Engineer: The target is a STAS domain-containing protein from Bacteroidota, and the binder is a minibinder of 68 residues.
Target sequence: MLLIERTSHDDLKVRFRNLTRLTAEKASRLNEDIAGYLESPCRCLNLDMEGIHFIDAKSFDVLVRLHYVLEERGIRLFLRNVSDEIWDLIDLMQLTGTFHIERTQVAPYEVPVPNPYLS
Starting binder, the first reference: MSEKEIQEKMKEVLKNLDKKSIKELLKELREIYREIRKEPNKEVAKYLKEEFYKLLDEVTEKAEKERQ

A model of the two together, with the target as the first chain:
Amino acid sequence: MLLIERTSHDDLKVRFRNLTRLTAEKASRLNEDIAGYLESPCRCLNLDMEGIHFIDAKSFDVLVRLHYVLEERGIRLFLRNVSDEIWDLIDLMQLTGTFHIERTQVAPYEVPVPNPYLS
Amino acid sequence: MSEKEIQEKMKEVLKNLDKKSIKELLKELREIYREIRKEPNKEVAKYLKEEFYKLLDEVTEKAEKERQ
């Protein structure tokens, strides 16, 4: 099941509920489930990959197709929270030039300061 | 690289699935995929890609199990 949320006038966030393994079947549901949301303008569809550590090879074909469908509408597909394991696969498939990717970020680490005024 | 040579390289990866690290296996698969992409005959390329996808899934399944 997809969780879809408009996070701003220009942005949709899409997340798979409790998913650790992305398969072509689940990736294909993106096209079906987002179709109604694309009737309203957006500039970026943010696919949240948090928690996903396995992606089957056919899912890449599905995501590439989605990328081009969205590009024709002027919408950027952005992959967020991409783990190192998934990044390595994207790189292997020579898709780092196709997708816009934000790799998993570690929570901000505060540098110790003798007199911190940090929140 | 010929279709047969590419298929032989994929069989070698499969034979070494338990003998090499995930990093080594992925490096080999990357080079194989590059060769598949160079294949000018689209039907042959499609066939090789389907075989490649099965092999890549085997390696990523192994990687997932090792993560646990």

Analyst: Every effect discussed here is computed, not measured: the structures are predicted, and each design is judged on its modelled binding interface.

Engineer: Could you advise me whether p.Arg30Lys with p.Glu64Arg weakens or strengthens the grip of this binder on the target?

Analyst: Weakens it, by a large predicted margin, so the reference stays. In the reference, binder Arg30 on helix 2 pairs with target Asp91 and lies against Leu92, while binder Glu64 on helix 3 pairs with target Arg21 and touches Phe54. With both replacements, the model finds no reliable placement. Arg64 would set positive charge against Arg21, a likely problem, though the pair doesn't isolate it.

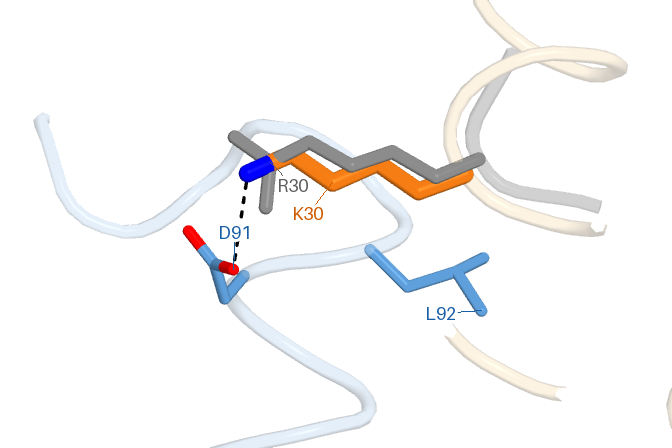
Binder p.Arg30Lys near target Asp91 and Leu92, with the old side chain gray, the new one orange and the target's residues blue. Here and below, any dashes link polar atoms that lie close in one sampled model; some don't hold up in repeat predictions, and the text doesn't count them.

Engineer: Can p.Glu61Ser with p.Glu64Pro be regarded as beneficial for engagement of the target?

Analyst: No, it is predicted to be strongly detrimental, and the reference is unchanged. Both glutamates sit on helix 3, form salt bridges with target Arg21 and touch Phe54. The variant's predicted position is too uncertain to read new contacts from. Neither serine nor proline carries the negative charge that Arg21 was paired with, and proline also tends to disrupt a helix; either could contribute.

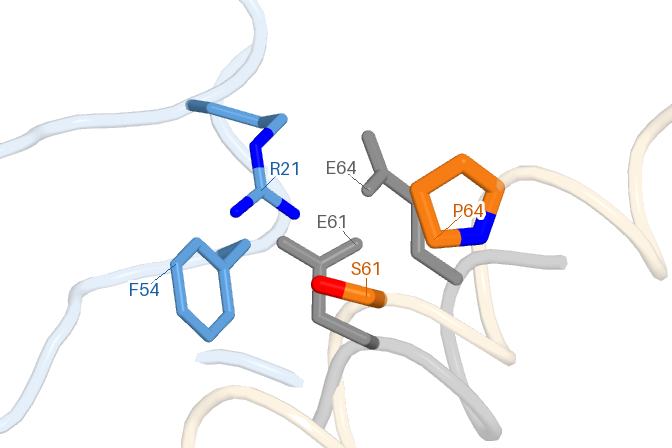
Binder p.Glu61Ser and p.Glu64Pro near target Arg21 and Phe54.

Engineer: Can I order p.Leu26Trp with p.Glu64Pro without worrying about losing binding?

Analyst: No, predicted binding drops sharply, and the reference stands. Leu26, on helix 2, rests on target Leu92; Glu64 holds Arg21 and touches Phe54. Again the complex can't be placed with confidence. Proline within helix 3 is a plausible cause, but tryptophan is also much bulkier than leucine, and this step can't separate the two.

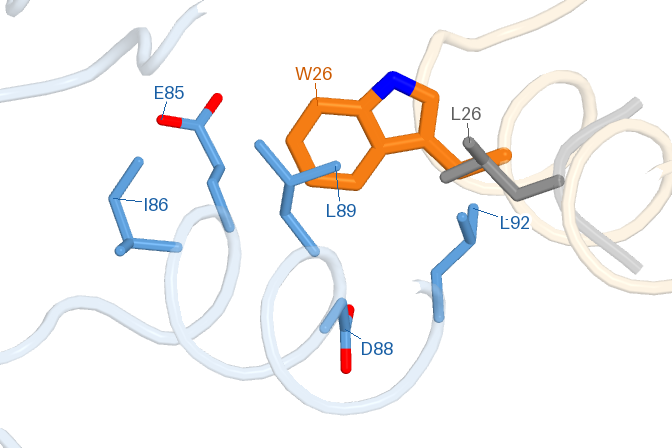
Binder p.Leu26Trp near target Glu85, Ile86, Asp88, Leu89 and Leu92.

Engineer: Does p.Arg30Ser with p.Arg37Tyr weaken or strengthen the predicted grip?

Analyst: Weakens it, with a large predicted loss; the reference is kept. Both positions are on helix 2. Ser30 still touches target Leu92 but loses the salt bridge to Asp91. Tyr37 still lies against target Gln94 but loses Arg37's hydrogen bond to it. The likely cost is in polar contacts, since the packing at both positions survives.

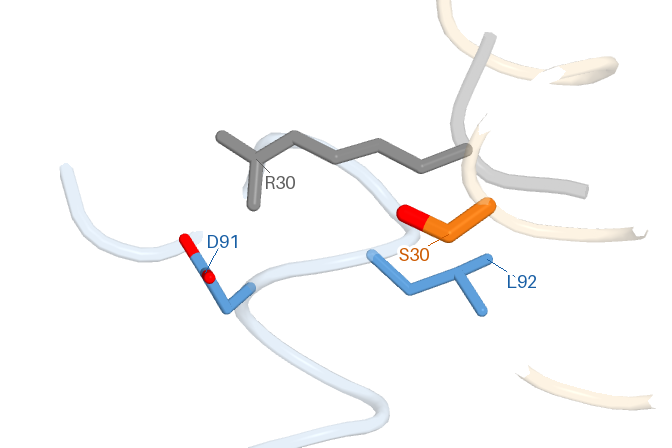
Binder p.Arg30Ser near target Asp91 and Leu92.

Engineer: Can p.Thr60Ile with p.Glu61Asp be regarded as beneficial?

Analyst: Yes, it is predicted to be plainly beneficial, and both replacements carry forward into the reference. On helix 3, Thr60 touched only target Phe54; Ile60 reaches Phe54 and Leu89. Binder Asp61 keeps the salt bridge to Arg21 but gives up Phe54, which Arg67 now touches. Leu56 loses Leu92, and Glu64 keeps only its salt bridge to Arg21. The larger greasy side chain at 60 probably helps, though the two replacements weren't tested apart.

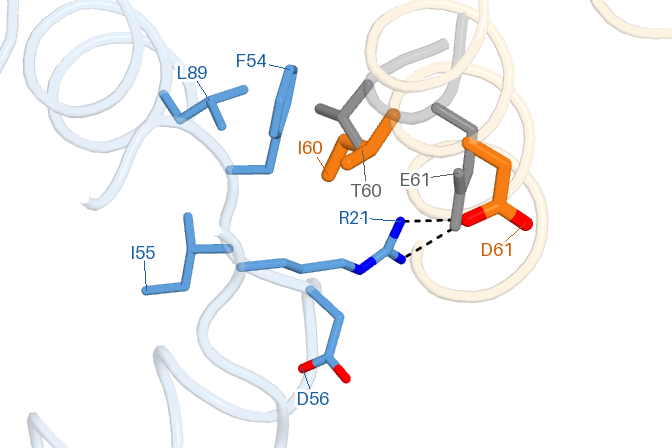
Binder p.Thr60Ile and p.Glu61Asp near target Arg21, Phe54, Ile55, Asp56 and Leu89.

Engineer: Can I order p.Arg34His with p.Phe52Val without worrying about losing binding?

Analyst: No, binding is expected to fall a long way, so the reference stays. His34 on helix 2 gains a hydrogen bond to target Gln94, where Arg34 made only marginal contact. On helix 3, Phe52 rested on target Leu92, and the smaller Val52 makes no lasting contact with the target. Leu56 picks up Leu92, but that evidently doesn't compensate. Losing the aromatic bulk at 52 is the likelier cause.

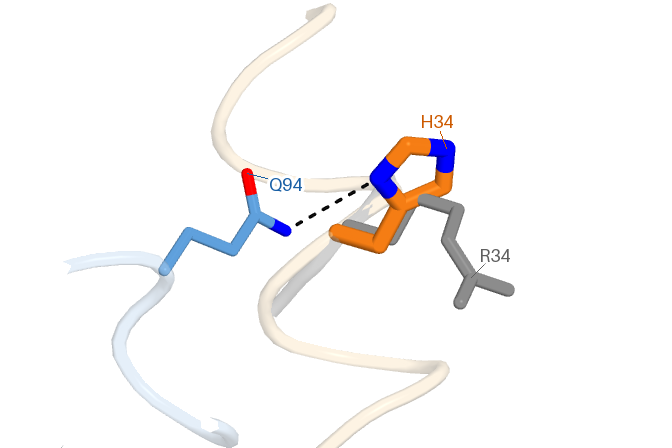
Binder p.Arg34His near target Gln94.

Engineer: Would p.Asp61Glu with p.Glu64Lys weaken or strengthen the grip?

Analyst: Weakens it; the predicted loss is large and the reference is unchanged. Binder Asp61 and Glu64 both pair with target Arg21, and Glu64 also touches Phe54. The variant has no dependable predicted pose. Glu61 is the starting residue and keeps its negative charge, so suspicion falls on Lys64, which would face Arg21 with like charge. That remains an inference from a paired step.

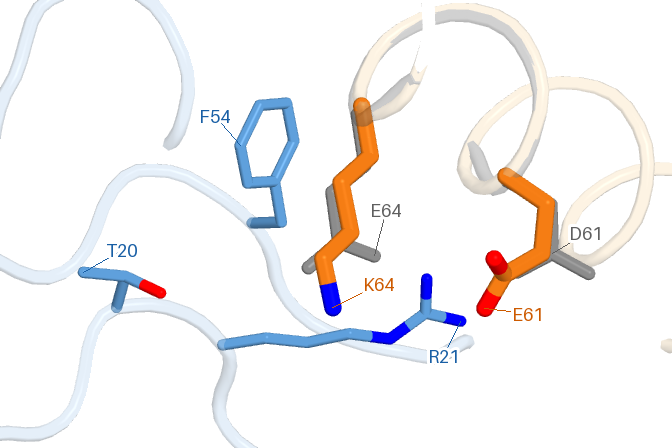
Binder p.Asp61Glu and p.Glu64Lys, laid onto the earlier design's pose, near target Thr20, Arg21 and Phe54.

Engineer: Can p.Tyr53Phe with p.Glu64Tyr be regarded as beneficial?

Analyst: No, it is predicted to be highly detrimental, and the reference holds. Tyr53 on helix 3 touches target Ala57, Lys58, Asp61 and Met93 and hydrogen-bonds to Asp61. Phe53, lacking the hydroxyl, loses that bond and Met93. Tyr64 touches target His53 and Phe54 but can't replace the salt bridge to Arg21. The binder also shifts, breaking the salt bridges from Arg30 to Asp91 and from Lys49 to target Asp61, so the loss can't be pinned on one residue.

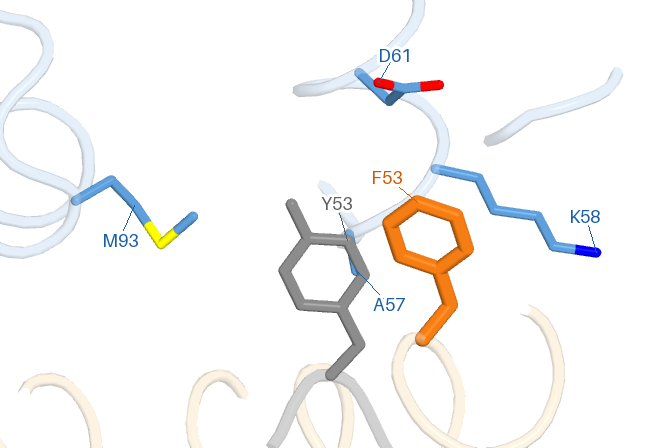
Binder p.Tyr53Phe near target Ala57, Lys58, Asp61 and Met93.

Engineer: Can I order p.Tyr53Asn with p.Leu56Trp without worrying about losing binding?

Analyst: Yes, binding is predicted to hold steady, though with no gain to carry forward. Asn53 keeps only target Ala57. Leu56, which touched just Ala57, becomes a tryptophan that spans Asp56, Ala57, Phe60, Leu89, Leu92 and Met93 and hydrogen-bonds to the backbone of Ile55. The broad aromatic surface at 56 may offset what is lost at 53.

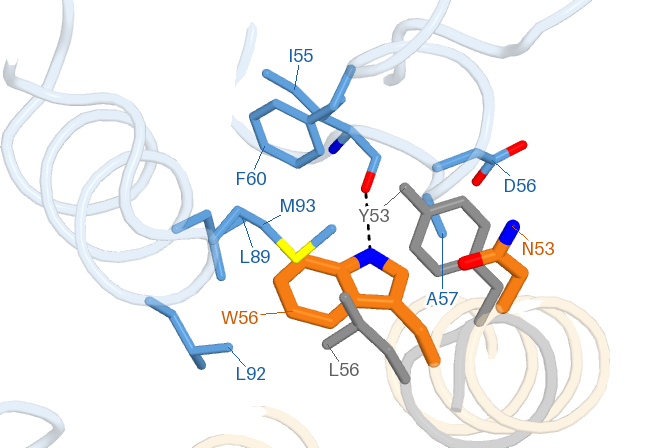
Binder p.Tyr53Asn and p.Leu56Trp near target Ile55, Asp56, Ala57, Phe60, Leu89, Leu92 and Met93.

Engineer: Does p.Arg30Lys with p.Leu56Tyr weaken or strengthen the grip?

Analyst: Strengthens it, by a plain predicted margin, and both replacements join the reference. Lys30 keeps the salt bridge to target Asp91 and the contact with Leu92. Tyr56 touches Asp56, Ala57, Leu89 and Leu92 and hydrogen-bonds to the backbone of Ile55, where Leu56 touched only Ala57. Since the contacts at 30 are unchanged, the tyrosine is the likelier source of the gain.

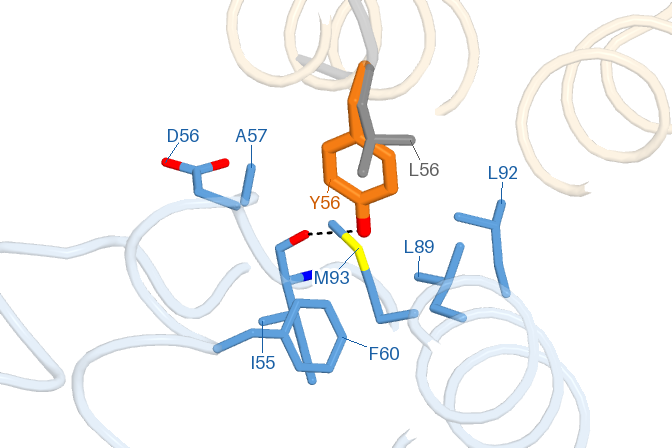
Binder p.Leu56Tyr near target Ile55, Asp56, Ala57, Phe60, Leu89, Leu92 and Met93.

Engineer: Can p.Tyr33His with p.Tyr53Asp be regarded as beneficial?

Analyst: No, it is predicted to be inconsequential, and the reference stays. His33 on helix 2 keeps target Met93 and gains a hydrogen bond to Gln94, while Arg37 loses its own bond to Gln94. Asp53 keeps only Ala57 and sits near target Asp61, where like charges should repel. The contacts don't fully explain why so much loss at 53 costs so little.

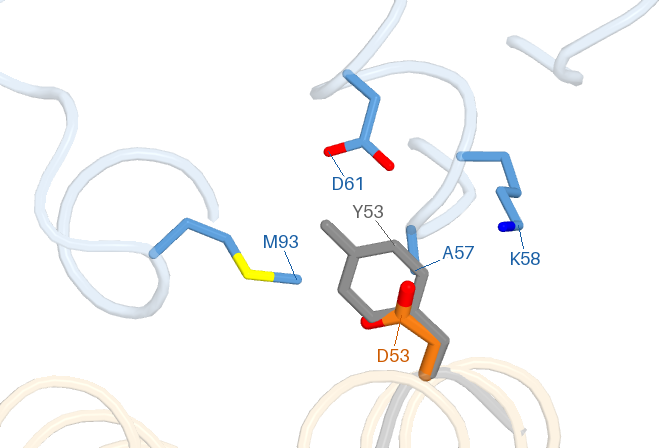
Binder p.Tyr53Asp near target Ala57, Lys58, Asp61 and Met93.

Engineer: Can I order p.Tyr53Glu with p.Tyr56His without worrying about losing binding?

Analyst: No, binding is predicted to drop, and the reference is unchanged. Glu53 keeps target Ala57 and Lys58 but brings negative charge near target Asp61. His56 hydrogen-bonds to the backbone of Ala57 instead of Ile55 and loses Leu89 and Leu92. The smaller ring's lost greasy contact probably matters, but the step doesn't separate the two positions.

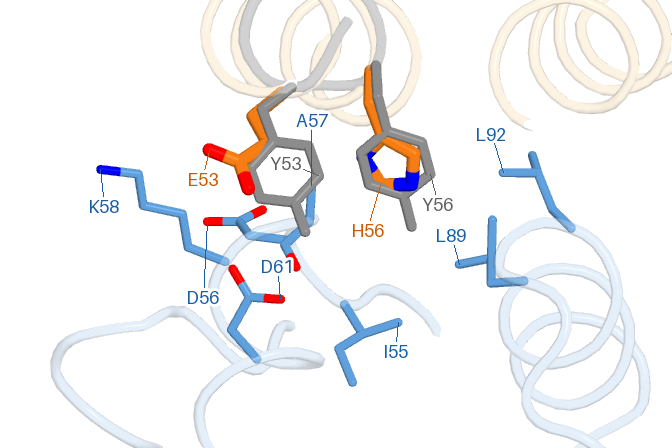
Binder p.Tyr53Glu and p.Tyr56His near target Ile55, Asp56, Ala57, Lys58, Asp61, Leu89 and Leu92.

Engineer: Would p.Lys30Met with p.Tyr56Met weaken or strengthen the grip?

Analyst: Weakens it, on prediction, so the reference stays. Met30 still touches target Leu92 but, being uncharged, loses the salt bridge to Asp91. Met56 touches Ala57, Phe60, Leu92 and Met93 but has no hydrogen bond to Ile55. Greasy contact persists at both positions, so the missing polar contacts are the likelier cost.

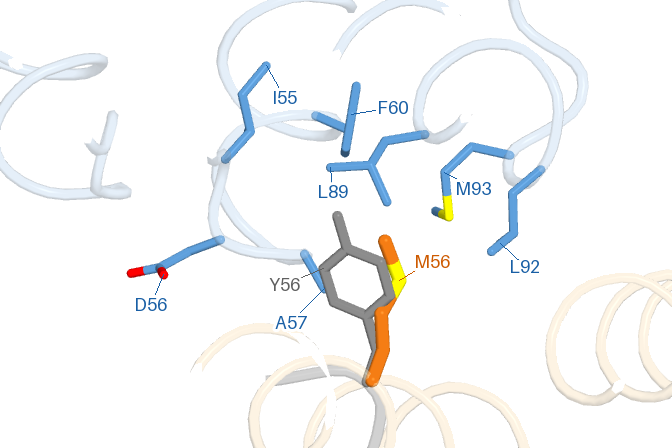
Binder p.Tyr56Met near target Ile55, Asp56, Ala57, Phe60, Leu89, Leu92 and Met93.

Engineer: Can p.Lys30Arg with p.Arg67Tyr be regarded as beneficial?

Analyst: No, it is predicted to make no real difference, and the reference stays. Arg30 keeps both the salt bridge to target Asp91 and the contact with Leu92. Near the end of helix 3, Tyr67 matches Arg67, touching target His53 and Phe54 and hydrogen-bonding to His53. The preserved contacts fit the level result, despite the loss of Arg37's bond to Gln94.

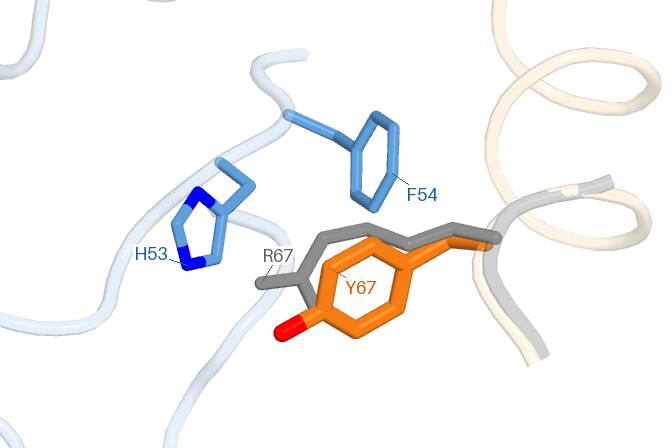
Binder p.Arg67Tyr near target His53 and Phe54.

Engineer: Can I order p.Lys49Pro with p.Arg67Pro without worrying about losing binding?

Analyst: No, predicted binding declines, and the reference stands. Lys49 on helix 3 only grazes target Asp61, and Pro49 makes no stable contact. Pro67 loses everything Arg67 held: the hydrogen bond to His53 and the contacts with His53 and Phe54. That is probably the larger loss, though proline at 49 could also disturb the helix.

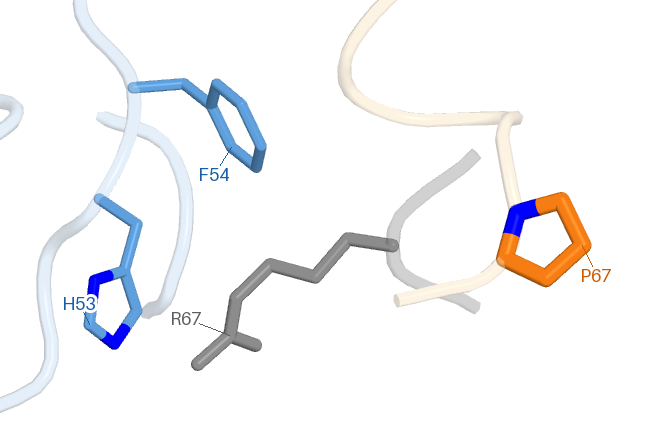
Binder p.Arg67Pro near target His53 and Phe54.

Engineer: Does p.Leu26Asp with p.Ile60Asp weaken or strengthen the grip?

Analyst: Weakens it, with a large predicted loss, and the reference is kept. Leu26 rests on target Leu89 and Leu92; Ile60 touches Arg21, Phe54 and Leu89. With aspartate at both, no trustworthy pose emerges. Charged side chains probably suit these greasy surfaces poorly, but the two positions can't be ranked.

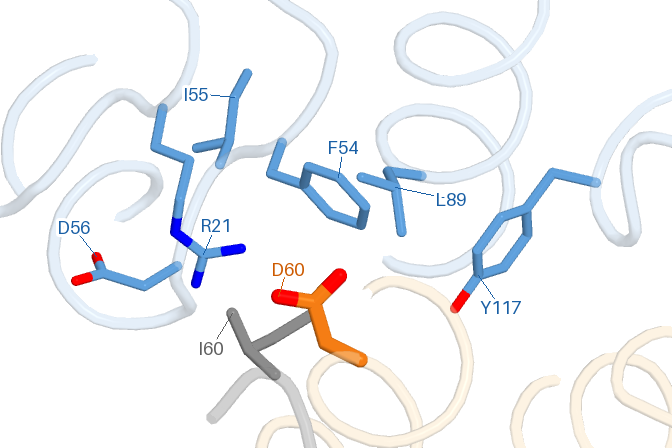
Binder p.Ile60Asp near target Arg21, Phe54, Ile55, Asp56, Leu89 and Tyr117.

Engineer: Which design is the overall best, then?

Analyst: The current reference, which carries p.Arg30Lys, p.Leu56Tyr, p.Thr60Ile and p.Glu61Asp. It is predicted to be far better than the starting binder.
Final binder: MSEKEIQEKMKEVLKNLDKKSIKELLKELKEIYREIRKEPNKEVAKYLKEEFYKLYDEVIDKAEKERQ

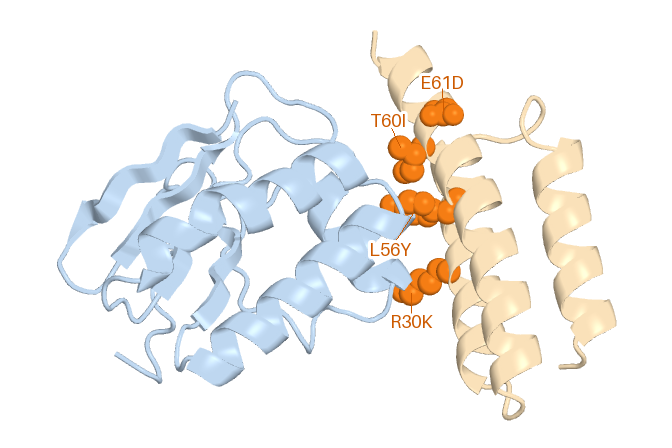
The whole final complex, with the target pale blue, the binder pale orange and the side chains that differ from the start shown as orange spheres.

Engineer: What does this target want from a binder?

Analyst: The predictions favor a greasy center with charged and polar contacts around it. Target Leu89, Leu92, Met93 and Phe54 suit leucine at binder position 26, phenylalanine at 52 and isoleucine at 60. Aspartate at 26 and 60 together, or valine at 52 beside another replacement, goes with large losses. Position 56 favors a broad aromatic that also reaches the backbone of Ile55: tyrosine came with a gain and tryptophan held level, while histidine and methionine fell in paired steps.

Around that center, position 30 wants a positive charge for target Asp91; lysine and arginine both serve, while serine and methionine appear only in losing pairs. Position 61 wants a negative charge for Arg21. Glutamate at 64 looks worth keeping: arginine, lysine, proline and tyrosine there all came with large losses, though never alone. Position 67 accepts arginine or tyrosine against His53 and Phe54, but proline forfeits those contacts.

Position 53 is less settled. Tyrosine makes the most contacts, yet asparagine and aspartate sat in level pairs, so its contacts may matter less than they appear to. Above all, the predictions advise against proline within helix 3, positive charge facing Arg21 and acidic side chains on the greasy center.